The target is the copper chaperone CopZ from Xanthomonadales.

Target sequence: MQFKIKTFGNAPDLGAIERTVGEVDPSAVIDIDAGGEVLRISTMIGDTELVSLINQAGYRMSLDHLERVPSECCGGCGG

Starting minibinder sequence: NPPSREAIEDDRRKMRRMAERAEFLANEVVASSDPTLITEYTIAVIIILRTLEEKRGHLKGPEAREDYREARAIILFQLARVEAKLAQ

Here is the predicted structure of the unmutated complex.
């Protein structure tokens, strides 16, 4: 699963988030864009637990701030 | 419709981060004597490789495919380091 979080100018501590999330899912890959505006997280962790872990790492957010990036699959979905 | 430049750059940056994460995990495995860490981090490297392989079908253009091959080579090398540790 991939998630996006807009920072709204609040620079996250990537090290803290990476450590806290990585203790639960070591395969998690964390990235931030060059401007520091979008935090991207690829992880096996579900959205509710991920929000809890990010808050535990010291970055205030809520589930409403978390955008789940949908899969591109499903070429057979009817309109 | 070709992917946006932002989407292309996101893919390339993510693949680089995946290779970096696999290297970090493998370094921790090689330095560790904790069997729980070794097992968990080995699985994590395998998951990262699987995630990269899933992305392959969505890449556009020769530059993205070259970055994919480079990331894959790095991750496979790290997996080999981890597997050698497990064999001990």
């Amino acid at each position: 699963m991939q998630f996006k979080i807009k920072t709204f100018g609040n620079a996250p501590d990537l090290g803290a988030i990476e450590r806290t999330v990585g203790e639960v899912d070591p395969s998690a890959v964390i990235d931030i864009d060059a401007g520091g505006e979008v935090l991207r997280i690829s992880t096996m962790i579900g959205d509710t637990e991920l929000v809890s872990l990010i808050n535990q790492a010291g970055y205030r957010m809520s589930l409403d701030h978390l955008e789940r990036v949908p899969s591109e699959c499903c070429g057979g979905c009817g309109g | 419709n070709p992917p946006s430049r932002e989407a292309i750059e996101d893919d390339r940056r993510k693949m680089r981060r995946m290779a970096e994460r696999a290297e970090f995990l493998a370094n921790e495995v090689v330095a560790s004597s904790d069997p729980t860490l070794i097992t968990e981090y080995t699985i994590a490297v395998i998951i990262i490789l699987r995630t990269l392989e899933e992305k392959r079908g969505h890449l556009k253009g020769p530059e993205a495919r070259e970055d994919y091959r480079e990331a894959r080579a790095i991750i496979l090398f790290q997996l080999a380091r981890v597997e050698a540790k497990l064999a001990q």

All structures and effects on binding described here are computed predictions, not measurements.

For the Met18Glu variant, predicted affinity falls sharply relative to the starting design, which serves as the parent sequence until a variant improves on it. Met18, in the binder's first helix, rests against target Val29. With glutamate there, the binder cannot be placed reliably on the target, plausibly because burying a charge against a nonpolar side chain is costly.

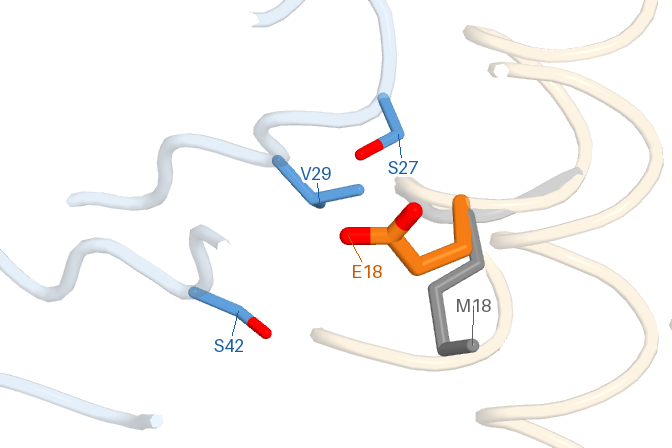
Met18Glu overlaid on the parent pose near target Ser27, Val29 and Ser42, with the old side chain gray, the new one orange and target residues blue. The close-ups each come from a single predicted structure, whose polar contacts are dashed; the discussion ignores those that don't recur across predictions.

In the Arg17Glu variant, the binder's modelled hold on the target is much weaker. Arg17, also in helix 1, forms a salt bridge with target Glu18, hydrogen-bonds to the Ile30 backbone and lies against Asp31. No dependable complex emerges, probably because reversing the charge sets a carboxylate among acidic residues and removes a hydrogen-bond donor.

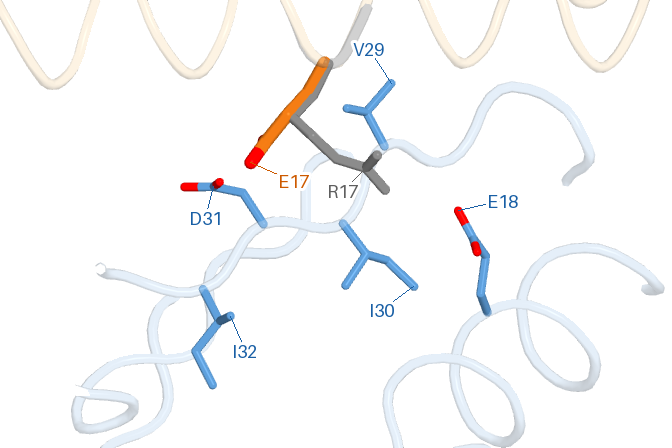
Arg17Glu overlaid on the parent pose, with target Glu18, Ile30 and Asp31.

Predicted binding for His58Arg is likely on a par with that of the parent sequence. The histidine sits in a binder loop against target Glu72, whereas arginine only grazes Ser71, Glu72 and Cys73. The added charge finds no salt bridge, and the change is not kept.

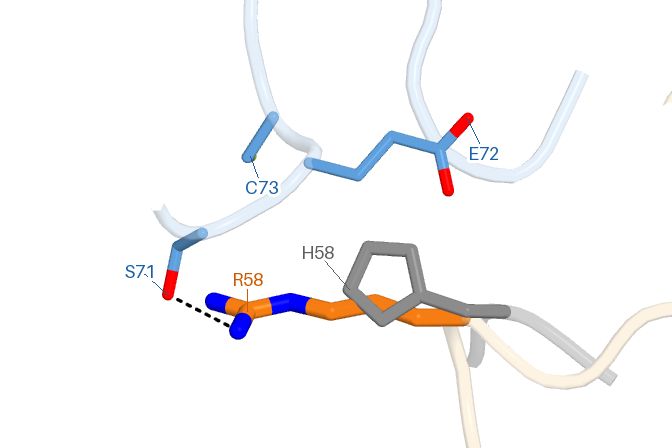
His58Arg beside target Ser71, Glu72 and Cys73.

The Leu25Arg+Ile48Ser+Thr51Tyr variant is predicted to bind far less tightly than the parent sequence. Leu25 in helix 1 contacts target Pro26, while in helix 2 Ile48 meets target Ser27 and Thr51 skims Ser42. The variant has no well-defined binding mode. Lost nonpolar packing or the bulk of tyrosine could be responsible, but their effects cannot be separated.

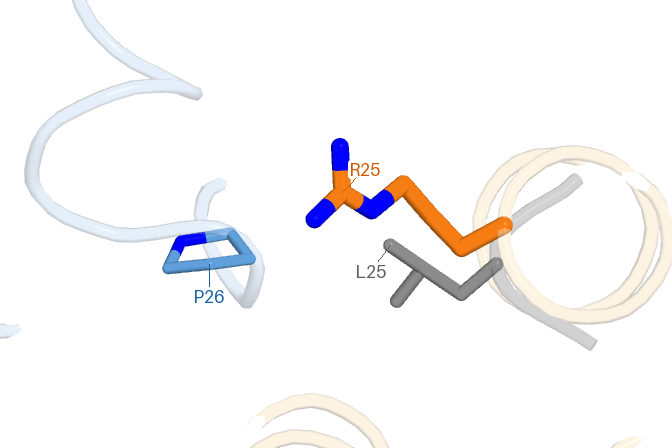
Leu25Arg overlaid on the parent pose, with target Pro26.

Met18Ile is expected to leave affinity essentially intact and is not carried forward. Isoleucine lies against target Val29 just as methionine does. Taken with the glutamate result, this suggests that the position needs nonpolar character more than a particular shape.

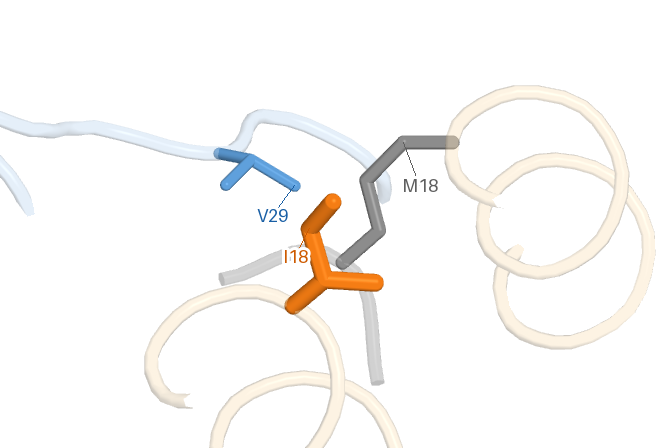
Met18Ile beside target Val29.

Asp10Gly+Arg13Asn+Arg21Tyr is computed to be strongly detrimental. Along helix 1 of the parent sequence, Asp10 pairs with target Arg40, Arg13 pairs with target Asp31 and touches Asp33, and Arg21 hydrogen-bonds to the target's Pro26 backbone while resting on Val29. The variant yields no trustworthy placement. It gives up the charges behind two salt bridges, and glycine may also loosen the helix, so no single change can be blamed.

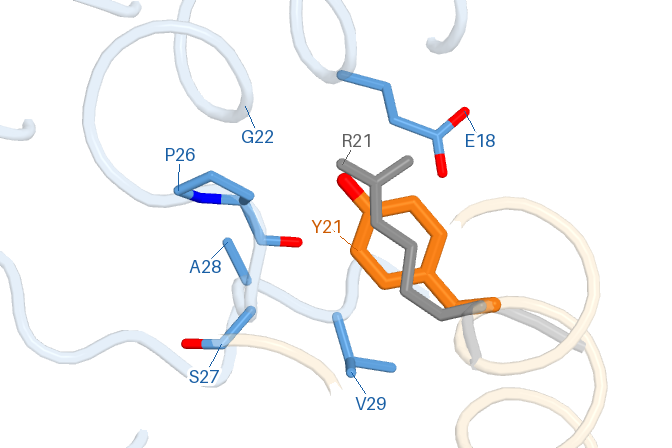
Arg21Tyr overlaid on the parent pose, with target Glu18, Pro26 and Val29.

For the Arg17Tyr variant, predicted affinity drops steeply, and the bound arrangement becomes uncertain. Tyrosine cannot reproduce arginine's salt bridge to target Glu18, and its rigid ring may not reach the Ile30 backbone. Since neutral and acidic replacements both fare poorly, this site appears to favor a long, positively charged side chain.

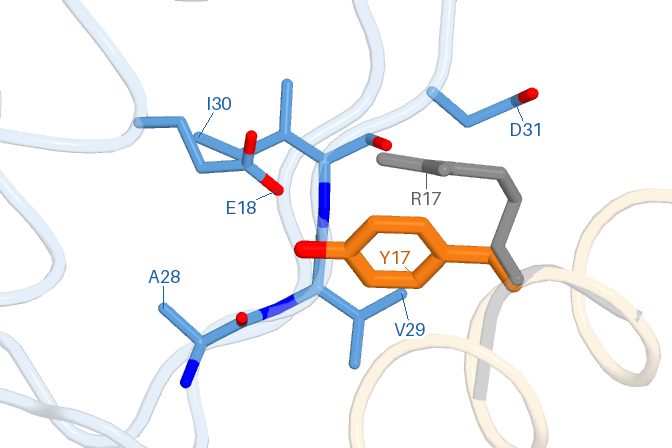
Arg17Tyr overlaid on the parent pose, with target Glu18, Ile30 and Asp31.

In the Lys14Phe variant, the modelled hold on the target is stronger, and this becomes the parent sequence. Lys14 in helix 1 hydrogen-bonds to target Gln2, whereas phenylalanine spreads across Val29, Asp31, Arg40 and Ser42 on the target's strands. The ring probably gains by covering the carbon portions of these residues, which even charged side chains offer. Elsewhere, binder Asp11 gains a salt bridge to target Arg40, and binder Arg13 no longer lies close to that arginine. Two like-charge pairs also appear: binder Asp10 with target Asp33, and binder Lys55 with target Arg40.

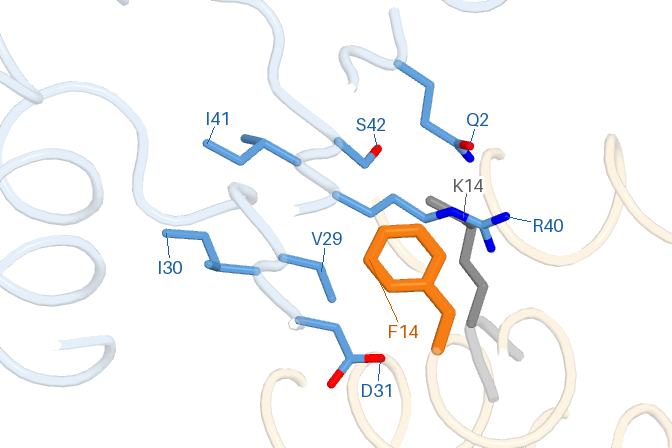
Lys14Phe among target Gln2, Val29, Asp31, Arg40 and Ser42.

Predicted binding for Phe14Asp+Met18Trp+Ala44His is likely far worse than that of the new parent sequence. The changes replace the ring on the target's strands, the methionine against target Val29 and a small helix 2 residue against target Pro26 and Ser27. No convincing complex results. Aspartate may be repelled by target Asp31 and the two larger residues may crowd the interface, although neither effect is isolated.

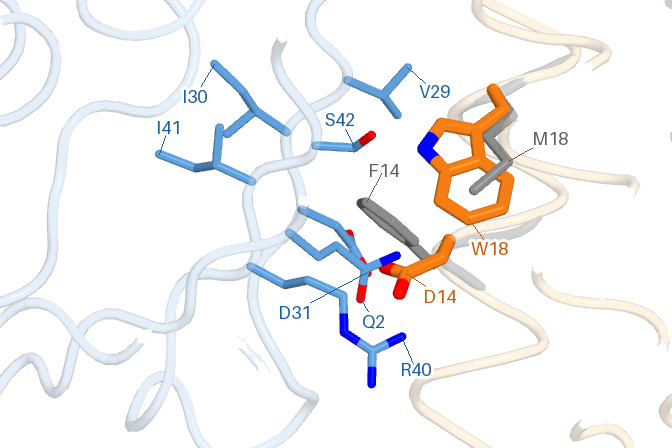
Phe14Asp+Met18Trp overlaid on the parent pose, with target Val29, Asp31, Arg40 and Ser42.

The Leu25Ile variant is predicted to bind about as tightly as the parent sequence, which is retained. Isoleucine only brushes target Pro26, where leucine packs more fully, and binder Ile48 loses a contact with target Val29. Small packing losses here seem to be tolerated.

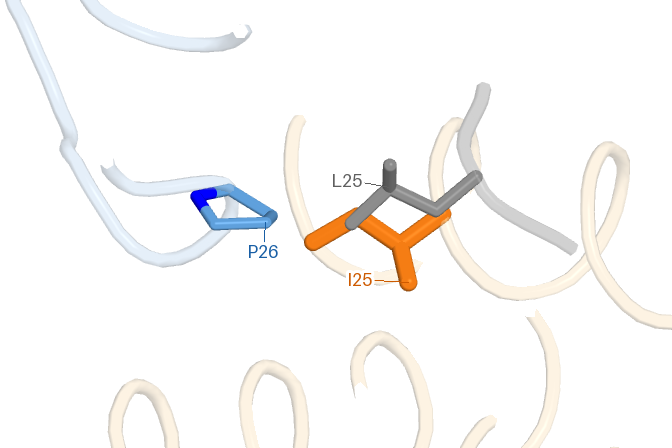
Leu25Ile beside target Pro26.

Lys55Gln is expected to raise affinity, and it joins Lys14Phe in the parent sequence. Lys55 in helix 2 holds a positive charge near target Arg40, while glutamine makes only glancing contact with Arg40 and Gln2. With so little new contact, the gain most likely reflects relief of electrostatic repulsion.

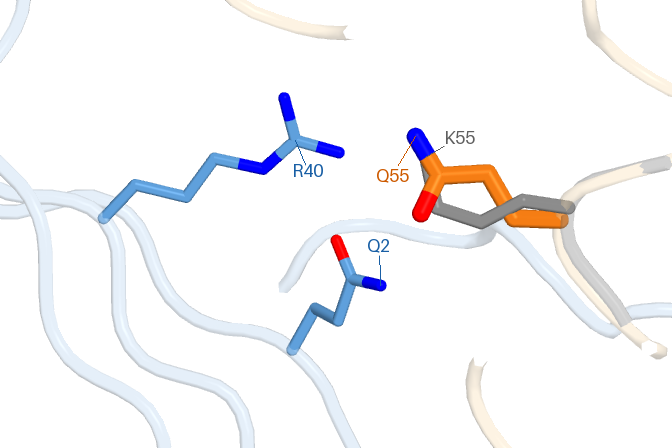
Lys55Gln beside target Gln2 and Arg40.

Asp10Leu+Leu25Met+His58Ser is computed to be highly detrimental. Leu10 removes the like-charge pairing with target Asp33 and lies against Asp33, Val38 and Arg40. Met25 keeps the contact with target Pro26, and Ser58 trades histidine's packing, now on target Ser71, for a faint touch on Glu72. Binder Phe14, Arg17 and Thr51 gain contacts, while Arg13 stops packing against target Asp31. These contacts do not explain so large a decline.

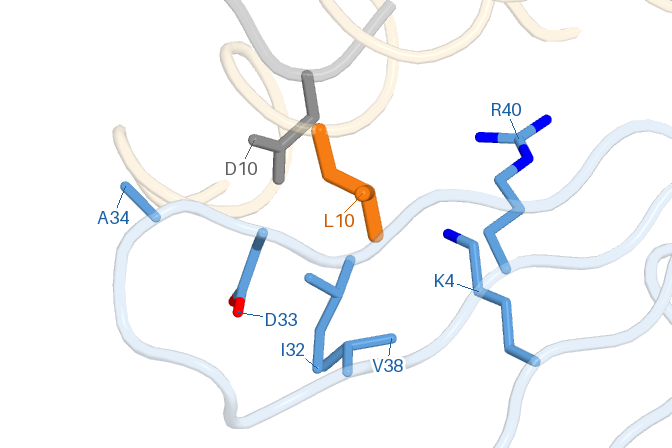
Asp10Leu among target Asp33, Val38 and Arg40.

For the Arg17Met+Arg21Lys+Gln55Arg variant, predicted affinity falls. Met17 still lies against target Asp31 but lacks the salt bridge that Arg17 now makes with it. Lys21 preserves the contacts with target Pro26 and Val29, adding a salt bridge to Glu18 and a hydrogen bond to the Ala28 backbone. Arg55 only skims target Gln2, Val69 and Pro70. Losing the charge at position 17 and restoring one at position 55 are both possible causes.

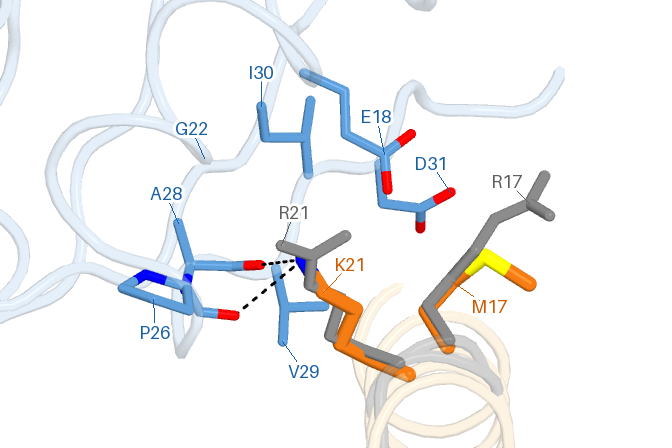
Arg17Met+Arg21Lys among target Glu18, Pro26, Ala28, Val29 and Asp31.

With Arg21Lys alone, the modelled hold on the target is essentially unchanged, and arginine stays. Lysine keeps the hydrogen bond to the target's Pro26 backbone and the contact with Val29, and also bonds to the Ala28 backbone. Either basic residue seems to serve, which points to Arg17Met, Gln55Arg or both as the source of the preceding decline.

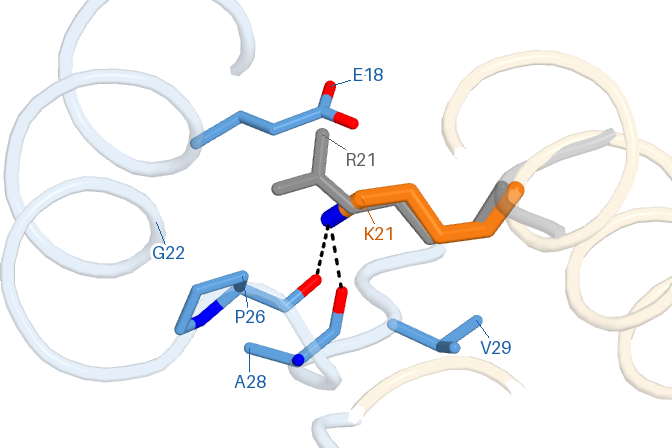
Arg21Lys beside target Pro26, Ala28 and Val29.

Predicted binding for Ile48Tyr is likely much poorer than that of the parent sequence. Tyrosine retains isoleucine's contacts with target Ser27 and Val29 and adds hydrogen bonds to the Pro26 and Ser27 backbone. Binder Asp10 also leaves the vicinity of target Asp33. However, binder Leu25 loses target Pro26 and binder Ile47 loses target Met44, suggesting that the larger ring disturbs neighboring packing at a cost the new bonds cannot repay.

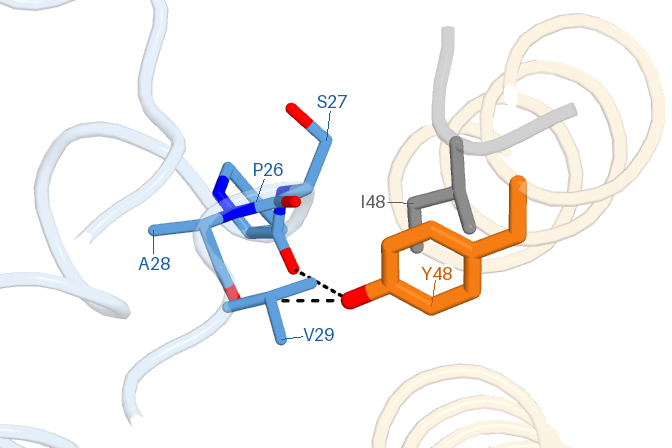
Ile48Tyr beside target Pro26, Ser27 and Val29.

The Thr51Asn+Arg56Phe+Asp67Thr variant is predicted to bind more tightly than the parent sequence, and all three changes are kept. In helix 2, Phe56 lies against target Arg40, whereas Arg56 has no stable partner on the target. Asn51 lightly touches target Ser42, as threonine does, and also Met44. Position 67 in helix 3 makes no lasting contact in either form. Binder Phe14 gains target Ile41 and binder Gln55 hydrogen-bonds to target Ser42, while binder Ile48 loses target Val29. An aromatic face against arginine is a plausible source of the gain, but no variant isolates it.

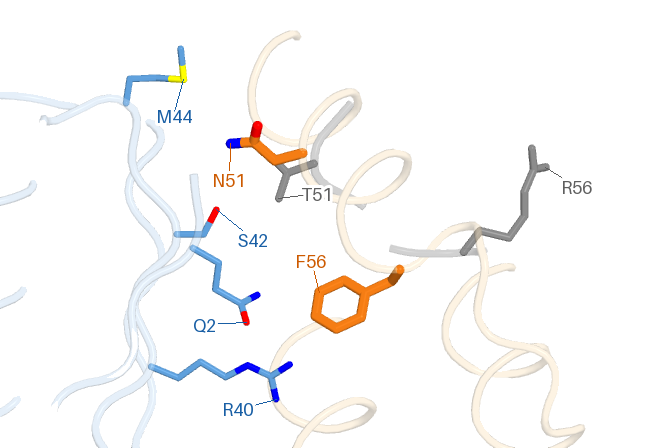
Thr51Asn+Arg56Phe among target Gln2, Arg40, Ser42 and Met44.

The best design overall is therefore Lys14Phe+Thr51Asn+Lys55Gln+Arg56Phe+Asp67Thr, which has a confidently modelled interface and is predicted to bind far better than the starting design.

Final sequence: NPPSREAIEDDRRFMRRMAERAEFLANEVVASSDPTLITEYTIAVIIILRNLEEQFGHLKGPEARETYREARAIILFQLARVEAKLAQ

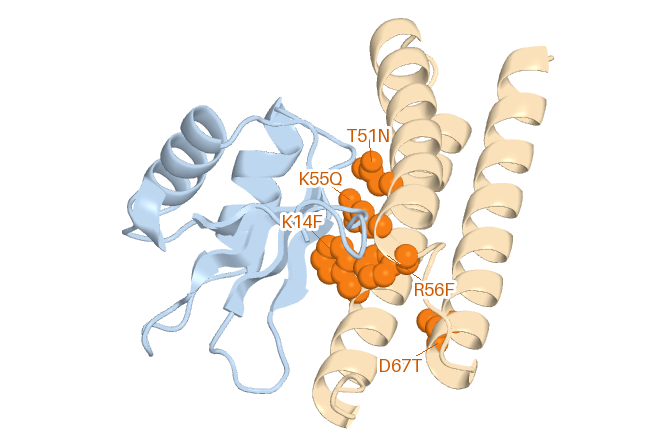
The final complex, with the target pale blue, the binder pale orange and side chains that differ from the start as orange spheres.

The predictions favor a binder that covers the target's strands with an aromatic ring at position 14, flanked by a medium-sized nonpolar residue at 18 against target Val29. They favor arginine at 17 near target Asp31, where binder Arg13 also forms a salt bridge, and arginine or lysine at 21 to bond to the target's Pro26 backbone. Around target Arg40, the preferred arrangement has a neutral polar residue at binder position 55, accompanied by aspartate at 11 and, less certainly, an aromatic residue at 56. The target's Pro26 and Ser27 are met by binder Tyr41 and compact nonpolar side chains at 25, 44, 47 and 48.

The predictions disfavor a negative charge against target Val29, loss of the positive charge at binder position 17, lysine at 55 beside target Arg40 and a bulky ring at 48. Extra contacts alone are a poor guide to predicted affinity, particularly when they displace packing that is already in place.